# Fitting a nanobody to a YlxR family protein

How do you get a grip on a small, highly charged protein? Our target, a YlxR family protein from Thermodesulfobacteriota, is rich in lysine and arginine, yet the site in question mixes hydrophobic side chains with acidic and basic ones across strands, loops and a helical edge. A binder has to cover nonpolar surface there without stranding the polar groups beside it.

Here is the target: MRNPARSSREKQMVRTCVGCGGKFTKSELIRYVWCDSGPVPDPAQRALGRGAYCCKQKKCSDRFLKKRKIWRRVFRLSSDL

And here is the starting nanobody: QVQLQESGGGLVQAGGSLRLSCTVSGRDIDYATLGWFRQAAGKGREFVAAMYWINDRTYHTDSVKGRFTISKDSAKNTMYLQMNSLKPEDTAVYYCAHLEYIYPGRGRFEKINWGQGTQVTVSS

This is the structural model for those sequences.
């Protein structure tokens, strides 16, 4: 027997920070999605589209938000990847 | 959750200027999307401007572009709306808002909460 509400939850718990490469639970990370010309935060983790995760340390978010080359790979933005 | 308090409204002559303030407090403010909306008498609330706190990206609706500027002072946890060249049609209650997501240029948004509002009245 399966509970449909239960099966969609999952516990997908761990992601890699795009800033430092460390592994964290999703609650320790801020999700970002692509909007126009750059990443924008999705703190509720509900925005549609491909997401990237970064830990809350300012050093990590600053590094990620300033590295355009990382954005192209993480968000699959163009064929030059 | 982010707490919001507007100030700076008032009565001003057409062509004049006002600066609205929104004091912001709470956890994770750096990752917040914040915005300004306005509601004229008998109308719905409409999008004016928004910013992403962490990287200062801003958006303005077309009718205020070039006249209104959204900005912040991180040391004071305060967002501003500088309104120049005011027109009578800018008369409204102005609200600051904490937004989950915004669709720039279309006025669509998913809001979390509003401030209490501040009245701006532009006389001709």
């Amino acid at each position: 027997m399966r509970n449909p509400a239960r099966s969609s939850r999952e516990k997908q718990m761990v992601r890699t920070c795009v800033g430092c490469g460390g592994k964290f639970t999703k609650s320790e990370l801020i999700r970002y999605v692509w909007c126009d010309s750059g990443p924008v935060p999705d703190p509720a983790q509900r925005a549609l589209g491909r997401g990237a995760y970064c830990c809350k340390q300012k050093k990590c978010s600053d590094r990620f938000l300033k590295k355009r080359k990382i954005w192209r790979r993480v968000f699959r933005l163009s064929s030059d990847l | 959750q982010v707490q919001l308090q507007e100030s700076g409204g008032g009565l001003v002559q057409a062509g004049g200027s006002l600066r609205l303030s929104c004091t912001v407090s709470g956890r994770d403010i750096d990752y917040a999307t914040l915005g300004w909306f306005r509601q004229a008498a008998g109308k719905g609330r409409e999008f004016v401007a928004a910013m992403y706190w962490i990287n200062d990206r801003t958006y303005h609706t077309d009718s205020v572009k070039g006249r209104f500027t959204i900005s912040k002072d991180s040391a004071k946890n305060t967002m501003y709306l500088q309104m120049n060249s005011l027109k009578p049609e800018d008369t409204a209650v102005y609200y600051c808002a904490h937004l989950e997501y915004i669709y720039p240029g279309r006025g669509r948004f998913e809001k979390i909460n509003w401030g209490q509002g501040t009245q701006v009245t532009v006389s001709s």

Residues are numbered sequentially along each chain, not by an antibody scheme. Every structure here is computed, and each verdict on binding comes from evaluating those models, not from a measurement. Replacements are always in the binder, and we compare each variant with the parent, the best design so far. At the outset, the parent has no reliable pose on the target.

## I54Y/R57Y

We begin with I54Y/R57Y, which is predicted to be deleterious. It puts two aromatic rings into CDR2 and removes a positive charge. Neither parent nor variant docks convincingly, so we have no contacts to explain the loss.

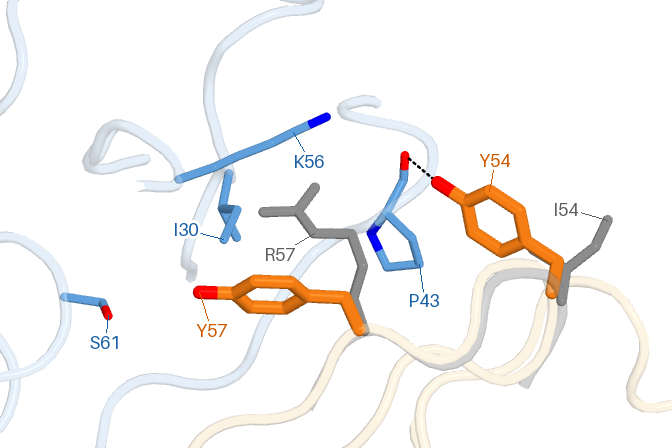
I54Y/R57Y near target I30, P43, K56 and S61, with the old binder laid onto the new pose; old side chains are gray, new ones orange and target residues blue. These views use one predicted model apiece and draw its polar contacts as dashes; the text goes by what most predictions agree on, which may be fewer bonds.

## Y31V/I54L

Y31V/I54L is also predicted to be deleterious. A CDR1 ring shrinks to a small branched side chain, and a CDR2 isoleucine becomes its isomer. The pose remains uncertain, and we cannot separate the two effects.

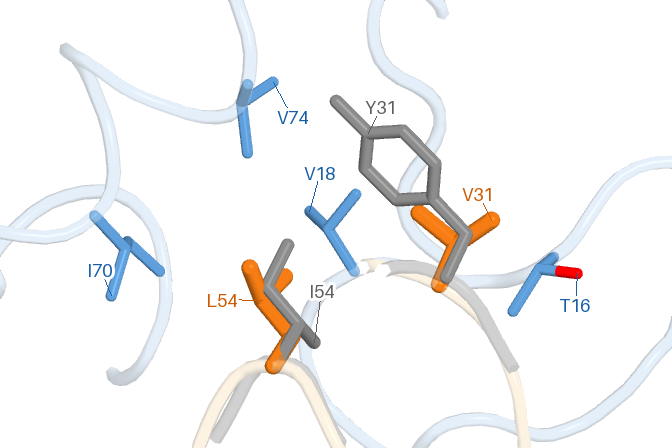
Y31V/I54L near target T16, V18, I70 and V74, with the old binder overlaid on the new pose.

## Y31R/E100Q

For Y31R/E100Q, the prediction is deleterious. CDR1 gains a positive charge and CDR3 loses a negative one. That might suit a basic target poorly, but without a dependable pose it is only a guess.

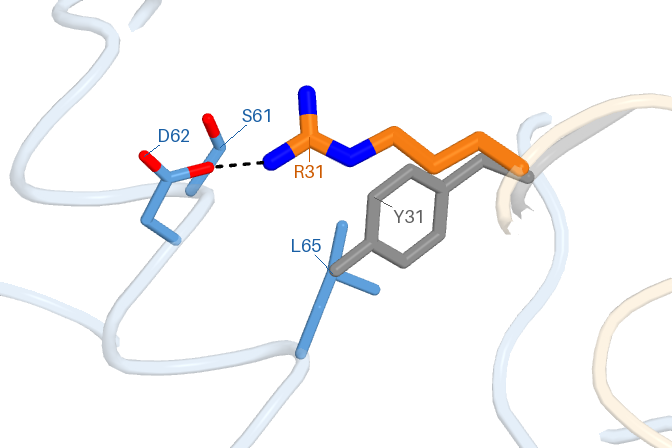
Y31R near target S61, D62 and L65, with the old binder overlaid on the new pose.

## R57K/E100K

Two lysines, R57K/E100K, are predicted to be deleterious. One preserves a charge in CDR2, while the other reverses a charge in CDR3. Again, the models settle on no interface.

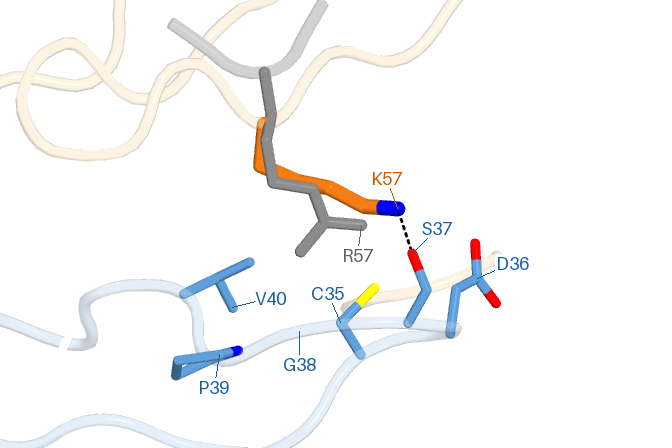
R57K beside the target stretch from C35 to V40.

## Y52M/E100T

The pair Y52M/E100T comes out as deleterious in the prediction. A flexible methionine replaces a CDR2 ring, and a short, neutral threonine replaces the CDR3 glutamate. Placement is still too uncertain to tell us why.

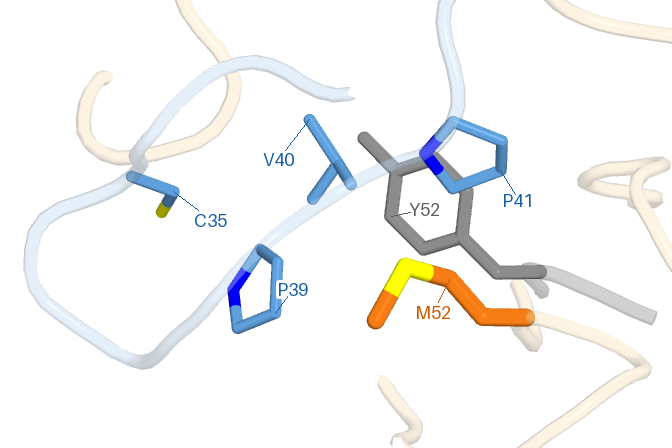
Y52M with target C35, P39, V40 and P41.

## G105R

On its own, G105R is predicted to be neutral. Going from glycine to arginine is a big chemical step for CDR3, yet the binder is no closer to a definite pose.

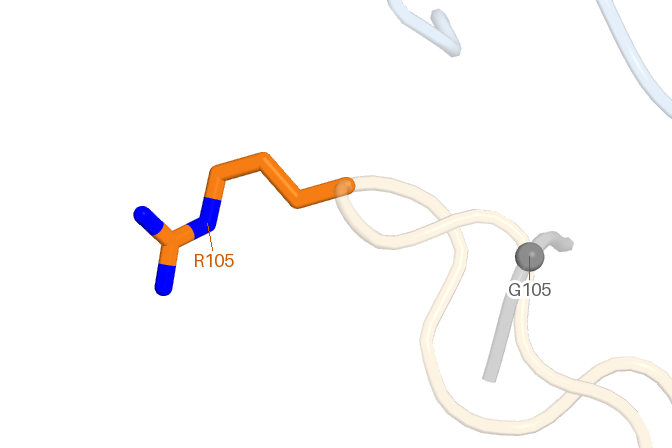
G105R, with the old binder overlaid on the new pose and no target residue near enough to draw.

## E100Y/K111Y

E100Y/K111Y is predicted to be deleterious. Two opposite charges in CDR3 give way to aromatic surface, and no trustworthy interface appears. We still have our starting sequence as the parent.

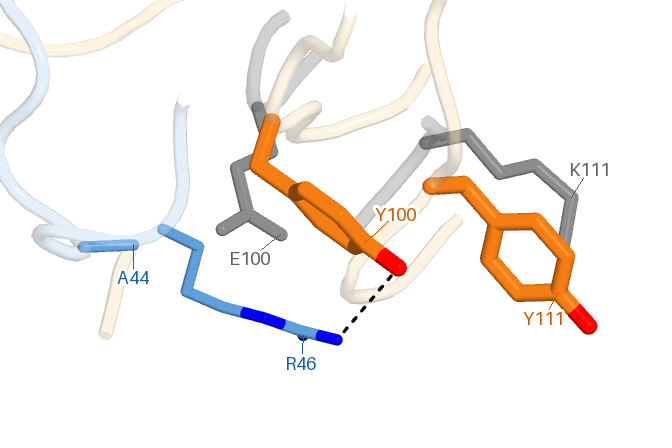
E100Y/K111Y with target A44 and R46.

## Y52T

The single replacement Y52T is predicted to be strongly beneficial. Where the tyrosine design had no reliable pose, we now have one, with this CDR2 threonine resting against the target's V40 and P41.

Why might smaller be better? Plausibly, a short side chain lets the loop approach a surface that the ring held it away from. The longer methionine yielded no pose either, although it came with a second replacement. Y52T becomes the parent.

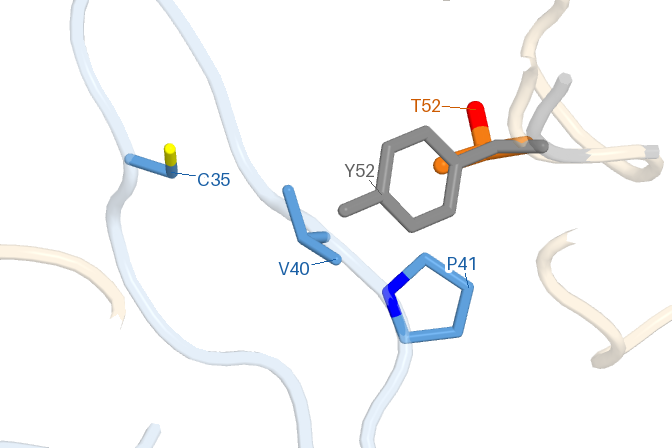
Y52T with target C35, V40 and P41.

## R57K/Y103P

With R57K/Y103P, the predicted effect is strongly deleterious. In the parent, binder R57 hydrogen-bonds to target S37 and lies against G38, while binder Y103 leans on target L48. The variant loses its defined pose. Lysine lacks arginine's flat array of donors, and proline constrains the CDR3 backbone, so either could be responsible.

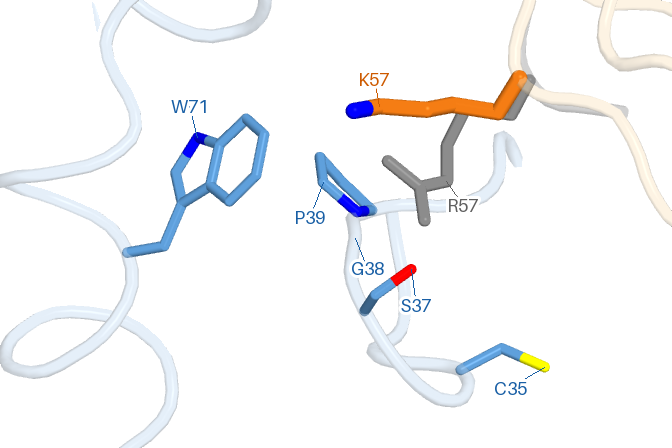
R57K near target C35, S37, G38, P39 and W71, with the variant laid onto the parent's pose.

## T33I/I54L

T33I/I54L is predicted to be deleterious. In CDR1, T33 only grazes target V40 and P41, whereas isoleucine sits firmly against V40. Binder position 54 meets target L65 before and after.

Elsewhere, binder Y59 picks up target V40, binder Y101 picks up V33, and binder P104 shifts from V33 to L48. These contacts do not explain the loss, but notice that added packing need not improve a design.

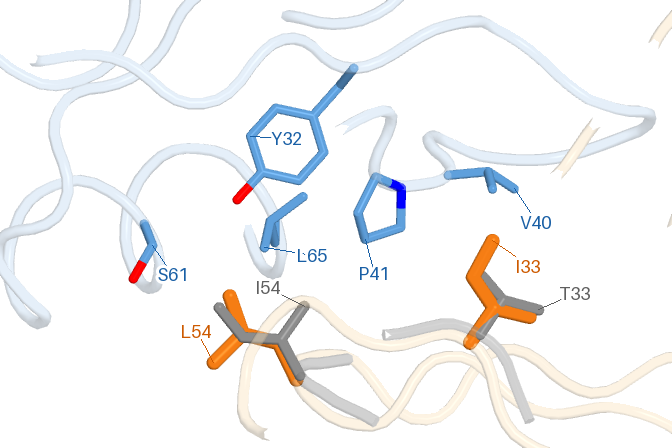
T33I/I54L with target Y32, V40, P41, S61 and L65.

## Y101F/Y103D

In CDR3, Y101F/Y103D is predicted to be strongly beneficial. The partners stay the same: binder position 101 contacts target V40, and position 103 contacts target L48.

The contacts therefore leave the gain unexplained. Phenylalanine may avoid burying a hydroxyl beside valine, and aspartate may suit the target's overall positive charge. We cannot credit either alone, and both go into the new parent.

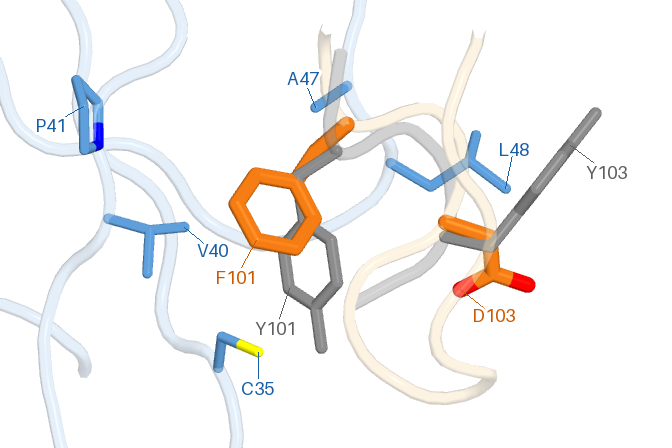
Y101F/Y103D with target C35, V40, P41, A47 and L48.

## G105R with T52, F101 and D103

In this background, G105R is again predicted to be neutral. Neither glycine nor arginine makes a lasting contact with the target, which presumably explains the tolerance. We keep the parent as it is.

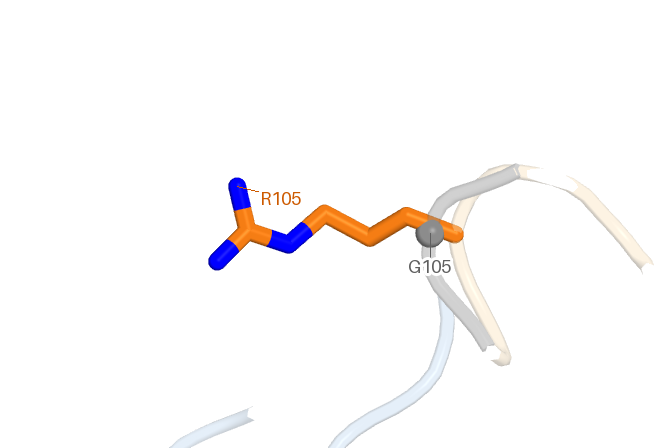
G105R, with no target residue close enough to be shown.

## G107N

Two positions along, G107N is predicted to be deleterious. The glycine has no persistent target contact, and asparagine merely brushes target C35. Binder R57 gains a hydrogen bond to the C35 backbone, but binder Y31 loses its packing against target P43. Perhaps glycine allows a CDR3 shape that helps seat the other loops.

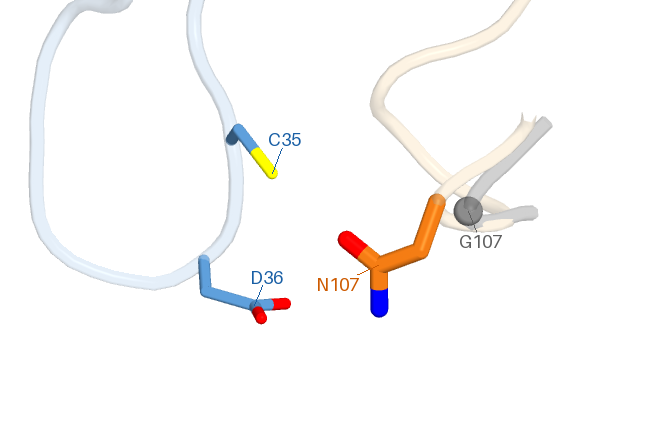
G107N with target C35 and D36.

## F101Y/I102F

The prediction for F101Y/I102F is strongly deleterious. The binder's ring at 101 moves from target V40 to A47. In the parent, I102 shares a backbone-to-backbone hydrogen bond with target L48, but F102 holds no stable contact. Binder Y31, D103 and P104 also let go of target P43, L48 and A47, respectively.

CDR3 appears to slip out of register. An earlier parent kept tyrosine 101 on V40, which casts suspicion on the bulkier residue at 102, although this pair cannot prove it.

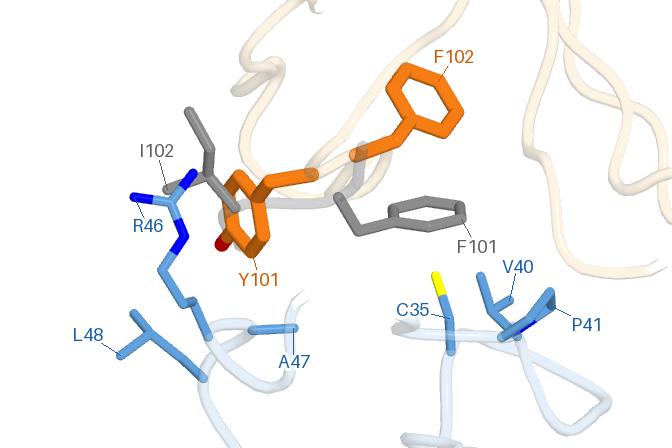
F101Y/I102F with target C35, V40, P41, R46, A47 and L48.

## R57K/I102F

R57K/I102F is likewise predicted to be strongly deleterious. The parent uses R57 to reach target S37 and G38, and I102 to pair with the backbone of target L48. The variant has no credible pose. Altering footholds in both CDR2 and CDR3 may be too much, but neither replacement has been tested alone.

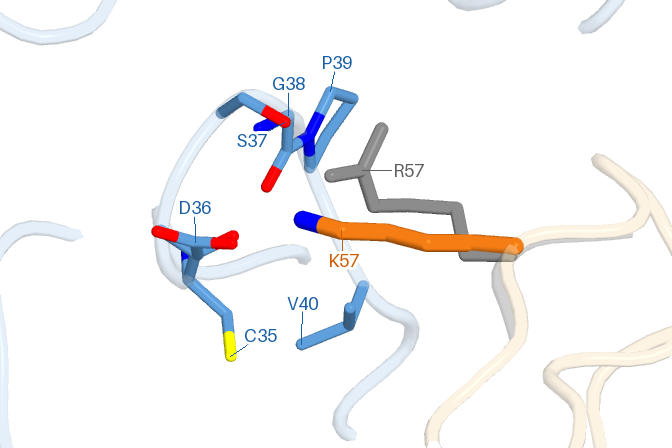
R57K beside target C35 through V40, with the variant laid onto the parent's pose.

## N55R

By itself, N55R is predicted to be strongly deleterious. This CDR2 asparagine hydrogen-bonds to the backbone of target P39 and nestles against L65. With arginine, the pose is no longer reliable. The likely reading is that this spot suits a short, neutral donor and cannot accommodate a long, charged one.

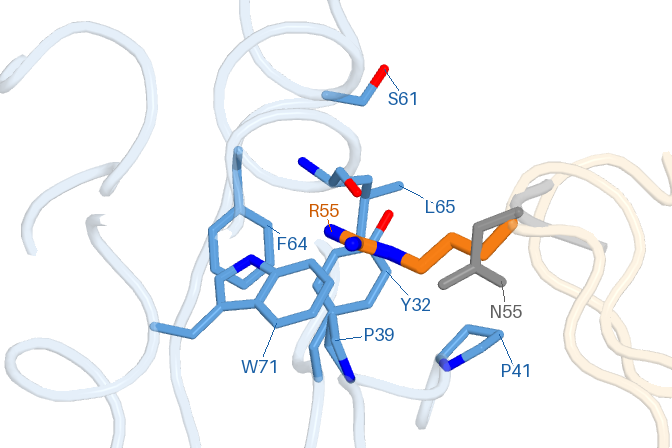
N55R among target Y32, P39, P41, S61, F64, L65 and W71, with the variant laid onto the parent's pose.

## Y59F/G105R

Together, Y59F/G105R are predicted to be beneficial. The CDR2 ring at 59 stays against target C35, and position 105 still has no regular partner. Nearby, binder R57 trades its hydrogen bond to target S37 for bonds to the backbone of C35 and G38, and now also lies against V40.

Since G105R alone was neutral on this same parent, Y59F is the likelier cause. Removing the hydroxyl may let R57 settle along the target's main chain. We carry both replacements forward.

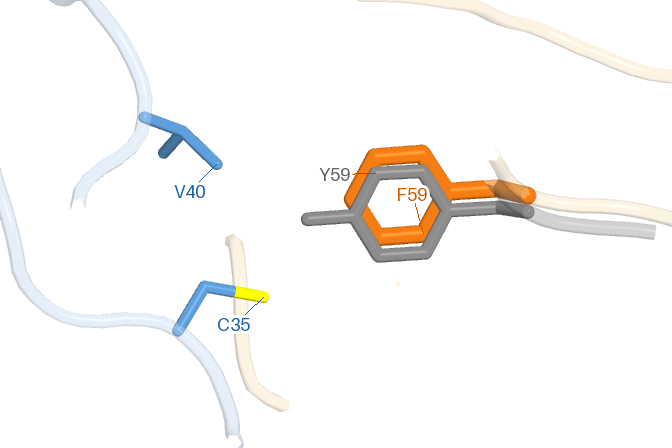
Y59F with target C35 and V40.

## D28S/R57S

D28S/R57S is predicted to be strongly deleterious. Binder position 28, in CDR1, has no consistent contact either way. At 57, arginine's hydrogen bonds to target C35 and G38 disappear, along with its packing on G38 and V40, and serine only skims P39. Binder Y31 also loses target P43. Serine's short reach is the natural explanation, though D28S may contribute.

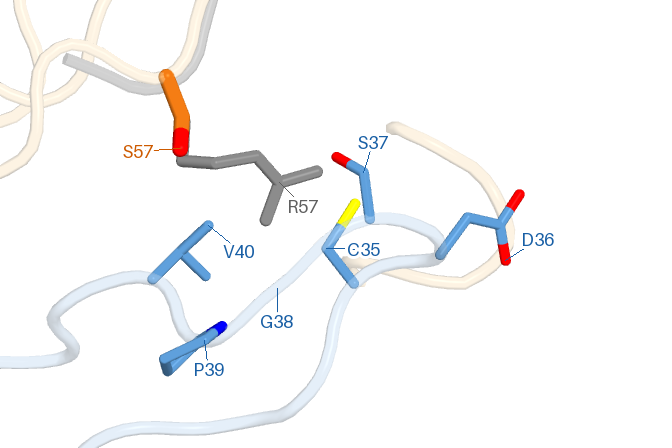
R57S beside target residues C35 through V40.

## Y31L/F101K

For Y31L/F101K, we get a strongly deleterious prediction. In the parent, Y31 fits against target I30, P43 and K56 and hydrogen-bonds to the K56 backbone, while F101 covers target V40. The variant cannot be placed with confidence. Leucine offers neither a ring nor a hydroxyl, and lysine would bring charge to a nonpolar contact, so both may hurt.

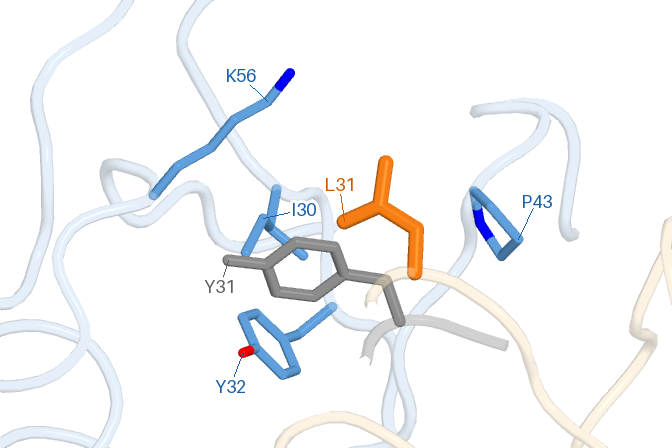
Y31L with target I30, Y32, P43 and K56.

## What this target asks of a binder

Our best design carries Y52T/Y59F/Y101F/Y103D/G105R. It is predicted to bind far better than the start, and its modelled interface is well defined.

Its sequence is: QVQLQESGGGLVQAGGSLRLSCTVSGRDIDYATLGWFRQAAGKGREFVAAMTWINDRTFHTDSVKGRFTISKDSAKNTMYLQMNSLKPEDTAVYYCAHLEFIDPRRGRFEKINWGQGTQVTVSS

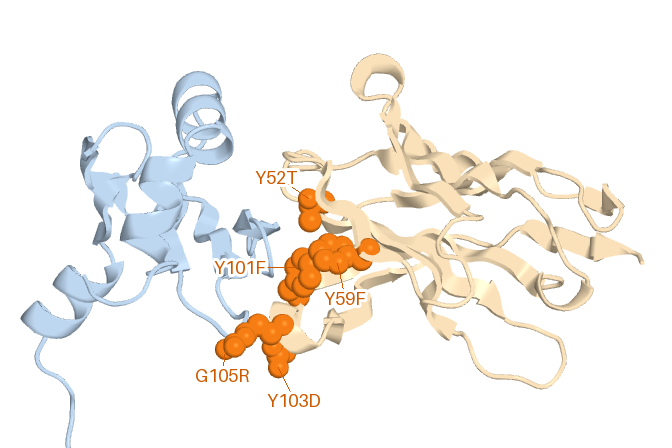
The final complex, with the target pale blue, the binder pale orange and side chains that differ from the start as orange spheres.

At the center, the predictions favor close, largely nonpolar packing around target C35, V40 and P41. That means a small threonine at binder position 52, phenylalanines at 59 and 101, and P104 spanning target V33, C35, V40 and A47. At the edges, binder Y31 provides a ring against target I30, P43 and K56, and binder I54 an aliphatic contact with target L65.

They also favor hydrogen bonds to the target's main chain: a short amide at binder 55 for P39, a long arginine at 57 for C35 and G38, and the backbone of I102 for L48, with D103 packed alongside. Binder E110 adds a salt bridge to target R46, though no variant tests it. Binder E100 sits near the like charge of target D42, but we have no evidence that replacing it helps, since every attempt was a deleterious pair made before a pose emerged.

What should we avoid? Single replacements argue against tyrosine at binder 52, arginine at 55 and asparagine at 107. Paired ones suggest, less firmly, leaving Y31, R57 and I102 alone and keeping positive charge out of 101. Position 105 accepts either glycine or arginine. Overall, the predictions favor side chains sized to let the loops lie close against this target's backbone.